The surface this antibody Fv covers is a patch of helices and adjoining loops on a helix-turn-helix domain-containing protein from Streptomyces, where charged side chains lie among exposed hydrophobic ones. Every structure and outcome here is computed by a structural model, so the effects are plausible but untested by experiment.

Target: MPQGDKRSRRPVGYVLEGTWPGAVLDDHHGARVAQEVAARLRKVVDANGWSMVEVARRTGIDRLTVTRVLAGEVWPDLLTIATLEKTLDVDLWPGREPGNPPR

Starting design: VH: QVQLVQSGAEVKKPGSSVKVSCKASGGSFSSNIFSWVRQAPGQGLEYLGEVLPTSGITNYNKKFKGRVTITADKSTSTAYMELSSLRSEDTAVYYCARDTDPLYPYEPAELYWGQGTMVTVSS VL: DVVMTQSPLSLPVTLGQPASISCRSSQSFQDIYGNYNLNWFQQRPGQSPRRLIYKASNRESGVPDRFSGSGSGTDFTLKISRVEAEDVGVYYCMQSGPDSDTFGQGTKLEIK

Predicted structure:
Amino acid sequence: MPQGDKRSRRPVGYVLEGTWPGAVLDDHHGARVAQEVAARLRKVVDANGWSMVEVARRTGIDRLTVTRVLAGEVWPDLLTIATLEKTLDVDLWPGREPGNPPR
Amino acid sequence: QVQLVQSGAEVKKPGSSVKVSCKASGGSFSSNIFSWVRQAPGQGLEYLGEVLPTSGITNYNKKFKGRVTITADKSTSTAYMELSSLRSEDTAVYYCARDTDPLYPYEPAELYWGQGTMVTVSS
Amino acid sequence: DVVMTQSPLSLPVTLGQPASISCRSSQSFQDIYGNYNLNWFQQRPGQSPRRLIYKASNRESGVPDRFSGSGSGTDFTLKISRVEAEDVGVYYCMQSGPDSDTFGQGTKLEIK
């Protein structure tokens, strides 16, 4: 079992075709959830015209963490998702069945 | 071993631009934040901005009012900082730094600095 | 922006004795985990800076254990338990807040 490969692969590493977060992913449930979180976050950020600094100011989450969540460069943890949802008044977690990822 | 090698010293006239390069070797380039910091002679450190190479997402110090542009070229593992409309007070050593985010639990916390690039702005 | 204020600005220390450097922020910058993204840097004469401490109290890889960081709220401290000749240089705190990264003015440590 490759010990480091699974844990070190970032969500964006599961892209088969296209550009994150609208890309087609390998069949990996966690990556599809992370993709949906990133896509929904991008949508609300774009709708409001917020910079990464403005998102950080509103949420208390470090701007680099927000950047990495959007870019698929980190697995967002429960605290990050919960805080984003509460402070931005948005649903980011797709539940057990992530909806069709944005195209 | 991670190394950051910056381009050489530059002498510039006021009103011109400078573009400093920072070539990374010995580590992952795309997934790490690259930051730029400067230090005027005899002065402290001042943050300029950063880029995440995989996304191109940047952040800039508002003090510079859009005079700073930071980019990354994944194919050459090189980050760039361009400062336009140069003034004499922009005379400084410019450093690049690569930070592995110590975000739990993906990589150890390691910050590497380039050797610095002296930029002198004089008439 | 968060303003970082260091004291003292000049710190002469007898070799082998402890040293303490304070850094105060104009406002709290606590993250969602209850931590502070407060860094301490050392710049030896003629060299690039290096990070000693991240997130207020964590030592960077390869930093001797005589260096320690502490603090919360708006008040942070870098301590050197026994100053050695190689510790000469300027020390900076820096916060990584929501806006920009901001540095303190620096503290010049010298052996007297």

Numbering runs sequentially along each chain and follows no antibody scheme. Residues marked heavy or light belong to the binder, and all others to the target. Each mutant is compared with the parent sequence, the best design up to that point.

What happens with heavy L52F + Y106A? Heavy Leu52, in CDR-H2, rests against Thr67, while heavy Tyr106, in CDR-H3, only grazes Arg7.

Result: The mutant is predicted to bind more weakly, and its placement on the target is uncertain. A phenyl ring may fit poorly against Thr67, but the effects of the two edits cannot be separated.

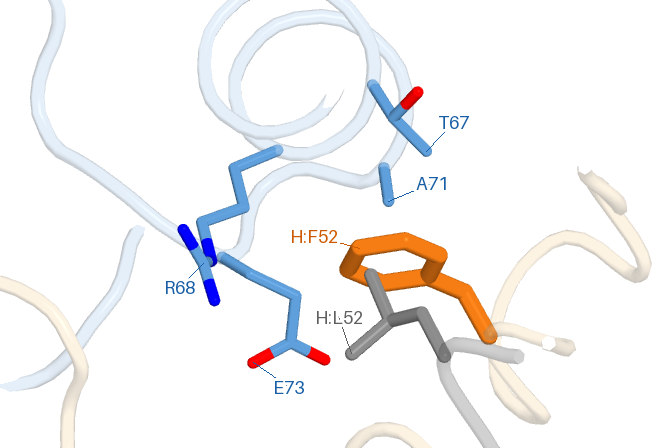
Heavy L52F is shown near Thr67, Arg68, Ala71 and Glu73, with the old side chain gray, the new one orange and target residues blue. Here and below, any dashes link polar atoms that lie close in one sampled model; some don't hold up in repeat predictions, and the text doesn't count them.

How does heavy N59L + light D101W fare? Both original residues meet Arg63: heavy Asn59, in CDR-H2, lies against it, and light Asp101, in CDR-L3, forms a salt bridge with it.

Result: Predicted binding is far weaker, with no reliable arrangement of the complex. Surrounding a charged arginine with hydrophobic groups in place of polar partners is probably costly, though either edit could be responsible.

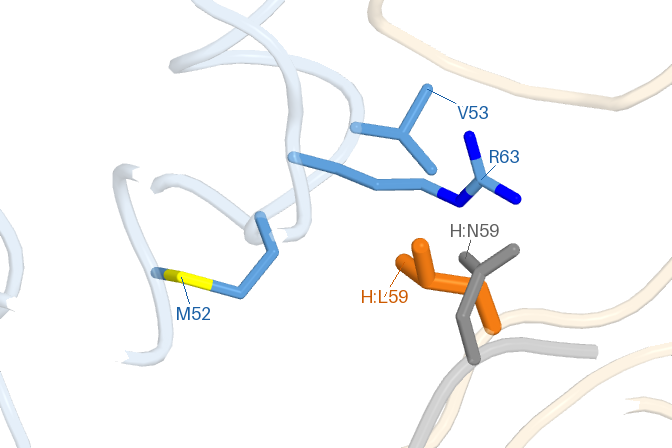
Heavy N59L is shown with Met52, Val53 and Arg63.

What does heavy L52Y do alone? It puts a phenol ring where leucine meets Thr67.

Result: This mutant is predicted to bind much more weakly, and its contacts cannot be assigned with confidence. Both mutants with a ring here lose ground, suggesting that the space against this helix suits a smaller, aliphatic side chain.

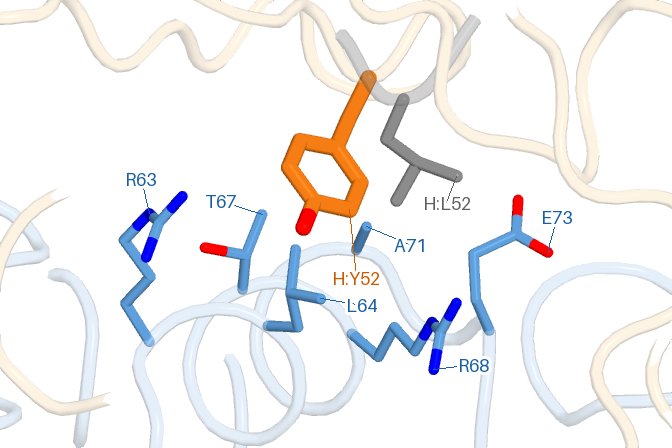
Heavy L52Y is shown with Leu64, Thr67, Arg68 and Ala71.

What follows from heavy S31D? The serine, in CDR-H1, makes a hydrogen bond to Glu73.

Result: Much weaker binding is predicted, and no dependable pose emerges. A likely reason is that aspartate cannot donate the hydroxyl's hydrogen bond and brings a negative charge toward the glutamate.

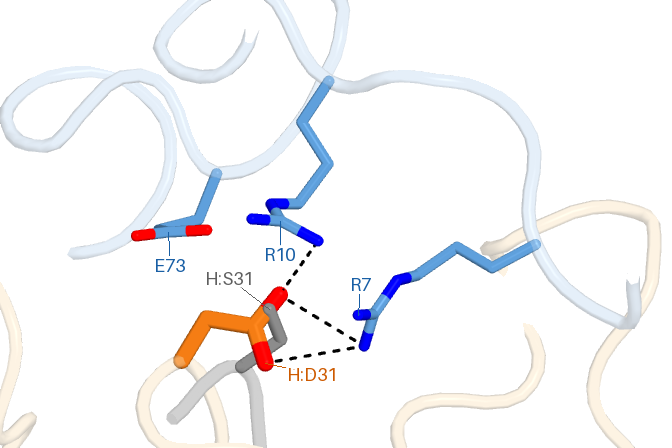
Heavy S31D is shown with Arg7, Arg10 and Glu73.

How does the interface respond to heavy Y106F? This removes the hydroxyl from the tyrosine that brushes Arg7.

Result: The mutant is predicted to bind about as tightly as the parent sequence, which is retained. The phenylalanine has no lasting contact with the target, so the hydroxyl seems to contribute little.

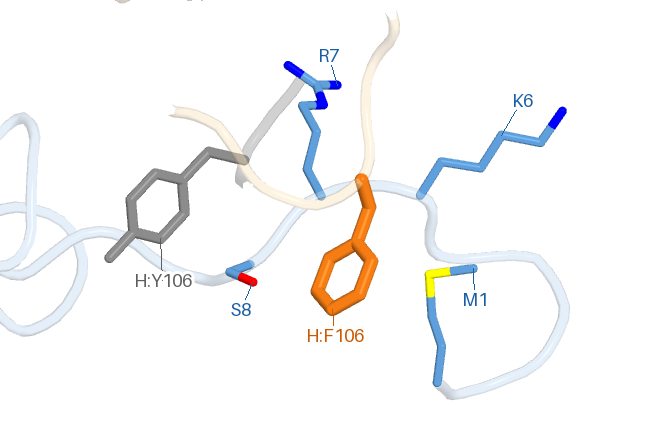
Heavy Y106F is shown with Lys6, Arg7 and Ser8, the old binder overlaid on the new pose.

What about light I32N + Y33W, in CDR-L1? Light Ile32 nestles among Gly60, Ile61, Leu79 and Thr83. Light Tyr33 lies against Asp77 and Leu79 and hydrogen-bonds to Asp77.

Result: The pair is predicted to bind far more weakly, leaving the binding geometry unresolved. Asparagine may be too polar for the isoleucine's largely nonpolar niche, tryptophan may be too bulky next door, or both.

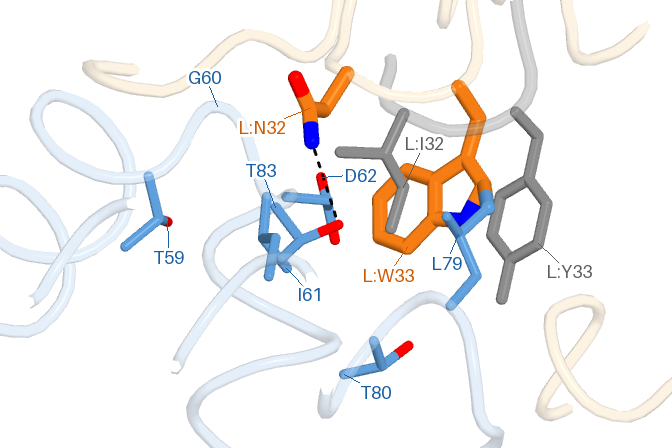
Light I32N + Y33W is shown with Gly60, Ile61, Leu79 and Thr83.

What does heavy S31M bring? A longer, uncharged side chain replaces the serine that hydrogen-bonds to Glu73.

Result: Binding is expected to be far weaker, and the model cannot place the binder reliably. Since neutral methionine suffers as aspartate does, charge repulsion is unlikely to be the whole story. Both are larger than serine and lack its hydroxyl.

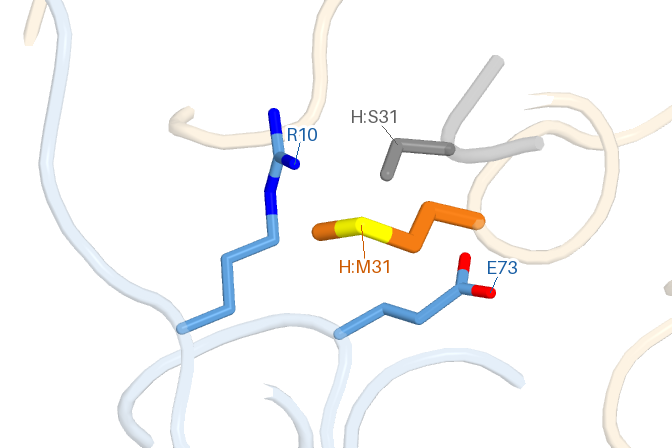
Heavy S31M is shown with Arg10 and Glu73.

How does light I32W compare? The position stays hydrophobic, but an indole replaces the isoleucine touching Gly60, Ile61, Leu79 and Thr83.

Result: It is predicted to bind much more weakly, with no trustworthy picture of its contacts. Hydrophobic character alone appears insufficient, and the niche probably selects for size and shape too.

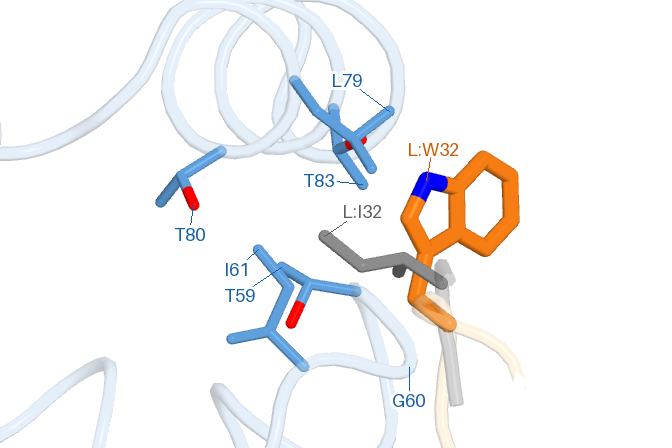
Light I32W is shown with Gly60, Ile61, Leu79, Thr80 and Thr83.

What is the effect of heavy N59Y? The asparagine beside Arg63 becomes an aromatic residue that can still form hydrogen bonds.

Result: The prediction is weaker binding, with an uncertain pose. The ring may be too large for the place the short amide occupies.

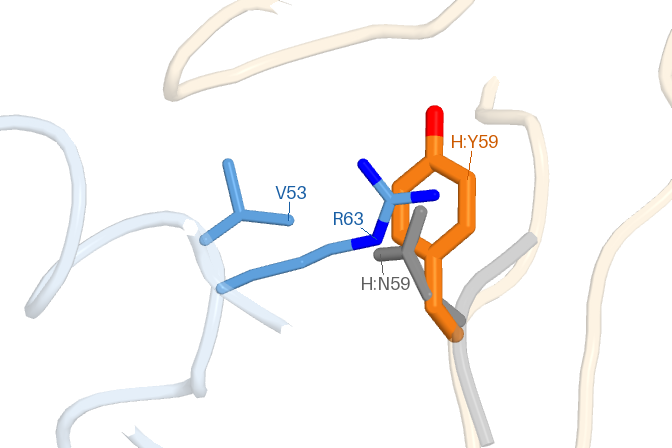
Heavy N59Y is shown with Val53 and Arg63.

And heavy N59F? The same neighbor of Arg63 now becomes a ring without a hydroxyl.

Result: This one is predicted to bind far more weakly than the parent sequence, again without a settled pose. Asparagine fares best, then tyrosine, then phenylalanine, suggesting that both compactness and polarity matter. The double mutant with leucine here is consistent with that reading.

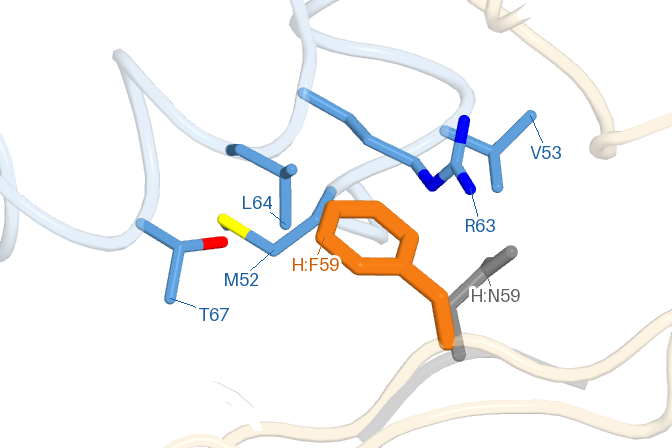
Heavy N59F is shown with Met52, Val53, Arg63 and Leu64.

What comes of light Y33L? Leucine replaces the tyrosine that touches Leu79 and both contacts and hydrogen-bonds to Asp77.

Result: Computed binding is much weaker, and the interface is poorly defined. Leucine has neither the reach, the flat face nor the hydroxyl of tyrosine, and any of these could matter.

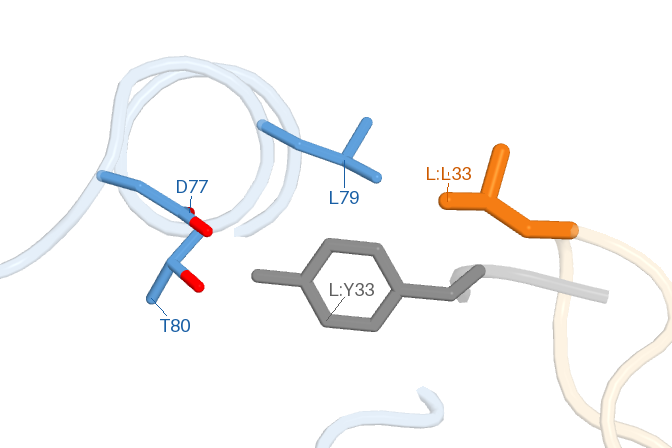
Light Y33L is shown with Asp77, Leu79 and Thr80, the mutant overlaid on the earlier design's pose.

What does light D31N change? This CDR-L1 aspartate makes only glancing contact with Gly60, and the edit keeps its shape while removing its charge.

Result: The mutant is predicted to bind more tightly and becomes the parent sequence. Light Asn31 sits against Asp62 and hydrogen-bonds to it, probably because an amide can donate to a carboxylate that aspartate would repel. Light Asn37 also gains a hydrogen bond to Asp62, light Ile32 bonds to Gly60 backbone to backbone, and heavy Tyr104 meets Trp75. Light Tyr33 lets go of Asp77, so that contact seems dispensable.

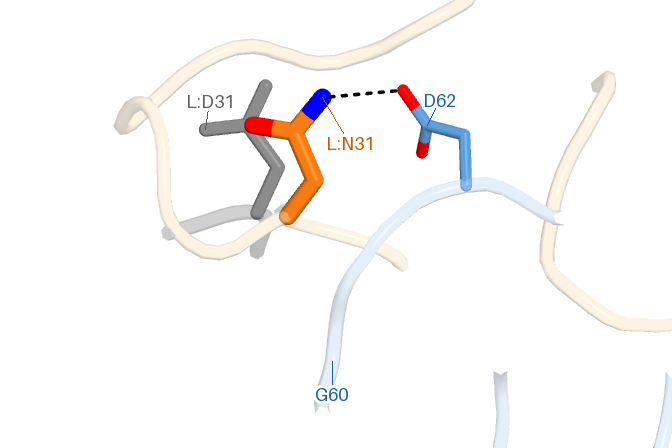
Light D31N is shown with Gly60 and Asp62.

Where does heavy S31Q + light N31R lead? Heavy Ser31 hydrogen-bonds to Glu73 and, through its own backbone, to Arg10, while light Asn31 holds Asp62.

Result: Far weaker binding is predicted, with no convincing pose. Arginine could in principle pair with Asp62, and glutamine with Glu73, but either may be too long for a site that a short side chain already reaches.

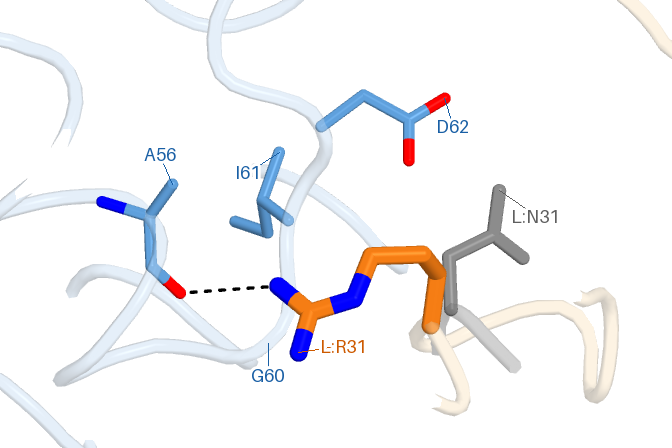
Light N31R is shown with Ala56, Gly60, Ile61 and Asp62.

What happens with light D99Q? This CDR-L3 aspartate forms a salt bridge with Arg57, and its backbone hydrogen-bonds to Arg63.

Result: Predicted binding is essentially unchanged, and the edit is not kept. Glutamine preserves the backbone bond but loses the salt bridge, which suggests that this charge pair adds little net benefit.

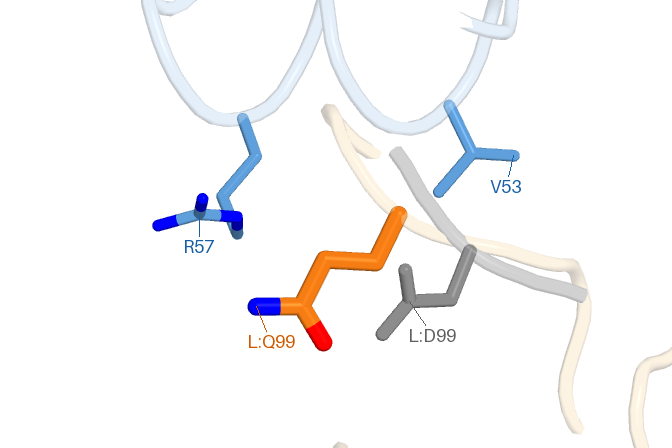
Light D99Q is shown with Val53 and Arg57.

How does heavy T54S fare? The threonine, in CDR-H2, presses against Glu73 and hydrogen-bonds to it, and serine lacks only its methyl group.

Result: Tighter binding is predicted, so the edit joins the parent sequence. Heavy Ser54 keeps the hydrogen bond without the close packing, heavy Ser55 now touches Ala71, and heavy Tyr104 leaves Trp75. Removing the methyl may let the loop settle more comfortably against the helix end.

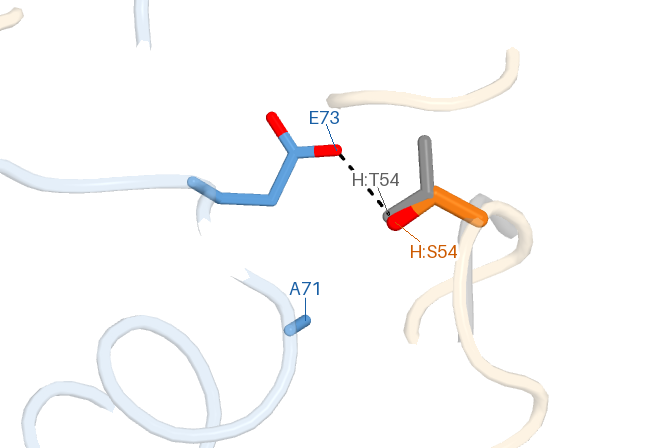
Heavy T54S is shown with Ala71 and Glu73.

What about heavy Y106R + light G97D? Heavy Tyr106 skims Arg7, and light Gly97, in CDR-L3, uses its backbone to hydrogen-bond to Arg63.

Result: This mutant is predicted to bind more tightly, and both edits are carried forward. Heavy Arg106 has no persistent target contact. Light Asp97 lies against Ala56, Asp62 and Arg63, forming a salt bridge with Arg63 and a hydrogen bond to its backbone. Heavy Asn59 gains contact with Met52 and a hydrogen bond to the Val53 backbone, light Pro98 meets Arg57, and light Asn31 loses its packing against Asp62. The new bonds may outweigh the repulsion between light Asp97 and Asp62, but neither edit is tested alone, so the gain belongs to the pair.

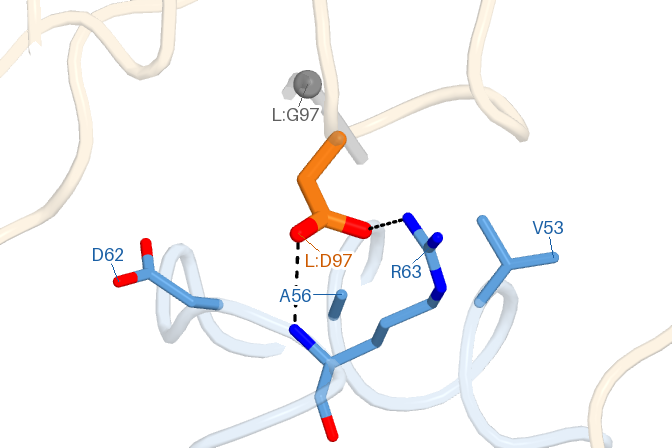
Light G97D is shown with Val53, Ala56, Asp62 and Arg63.

What does heavy I57V do? It trims one carbon from the CDR-H2 isoleucine that touches Met52, Thr67 and Leu70.

Result: The mutant is predicted to bind far more weakly. Valine still meets Met52 and Thr67 but no longer reaches Leu70, probably leaving a gap in the hydrophobic packing.

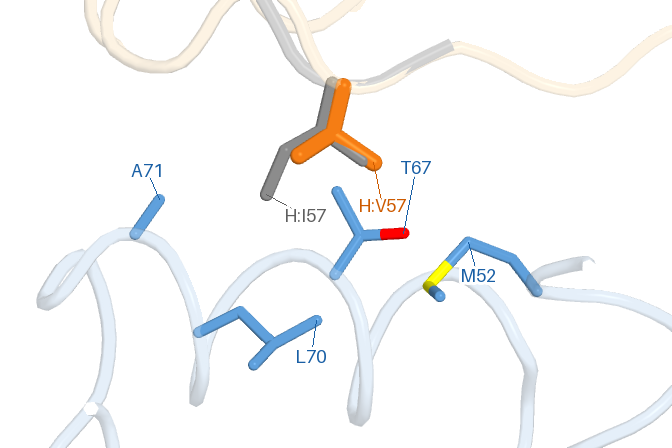
Heavy I57V is shown with Met52, Thr67, Leu70 and Ala71.

What follows from heavy E50R? This CDR-H2 glutamate forms a salt bridge with Arg63 and leans on Leu64.

Result: Modelled binding is much weaker, and the binder finds no well-defined position. Reversing the charge presumably turns attraction to Arg63 into repulsion, while adding bulk.

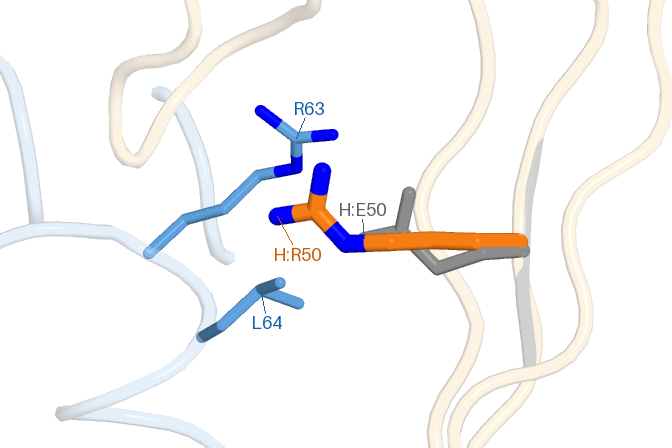
Heavy E50R is shown with Arg63 and Leu64, the mutant overlaid on the earlier design's pose.

The best design overall carries heavy T54S + Y106R and light D31N + G97D. It is predicted to bind far more tightly than the starting design, with a confidently modelled interface.

Final design: VH: QVQLVQSGAEVKKPGSSVKVSCKASGGSFSSNIFSWVRQAPGQGLEYLGEVLPSSGITNYNKKFKGRVTITADKSTSTAYMELSSLRSEDTAVYYCARDTDPLYPREPAELYWGQGTMVTVSS VL: DVVMTQSPLSLPVTLGQPASISCRSSQSFQNIYGNYNLNWFQQRPGQSPRRLIYKASNRESGVPDRFSGSGSGTDFTLKISRVEAEDVGVYYCMQSDPDSDTFGQGTKLEIK

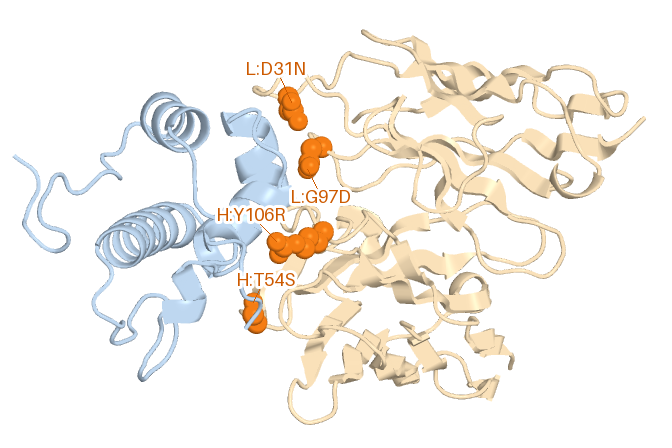
The whole final complex is shown with the target pale blue, the binder pale orange and the side chains that differ from the start as orange spheres.

What, then, does this target want from a binder? The predictions favor acidic partners around Arg63, supplied by heavy Glu50, light Asp97 and light Asp101, with compact, polar heavy Asn59 alongside. For the target's acids they favor short, neutral hydrogen-bond donors: light Asn31 and light Asn37 at Asp62, and heavy Ser31 and heavy Ser54 at Glu73.

On the nonpolar patches they favor closely fitted side chains: heavy Leu52 against Thr67, heavy Ile57 reaching Leu70, and light Ile32 and light Tyr33 over Ile61 and Leu79, with the tyrosine hydrogen-bonding to Thr80. Heavy position 106 and light position 99 appear more tolerant. The predictions argue against aromatic rings at heavy positions 52 and 59 or light position 32, smaller side chains at heavy position 57 or light position 33, an acid at position 31 of either chain, and a positive charge facing Arg63.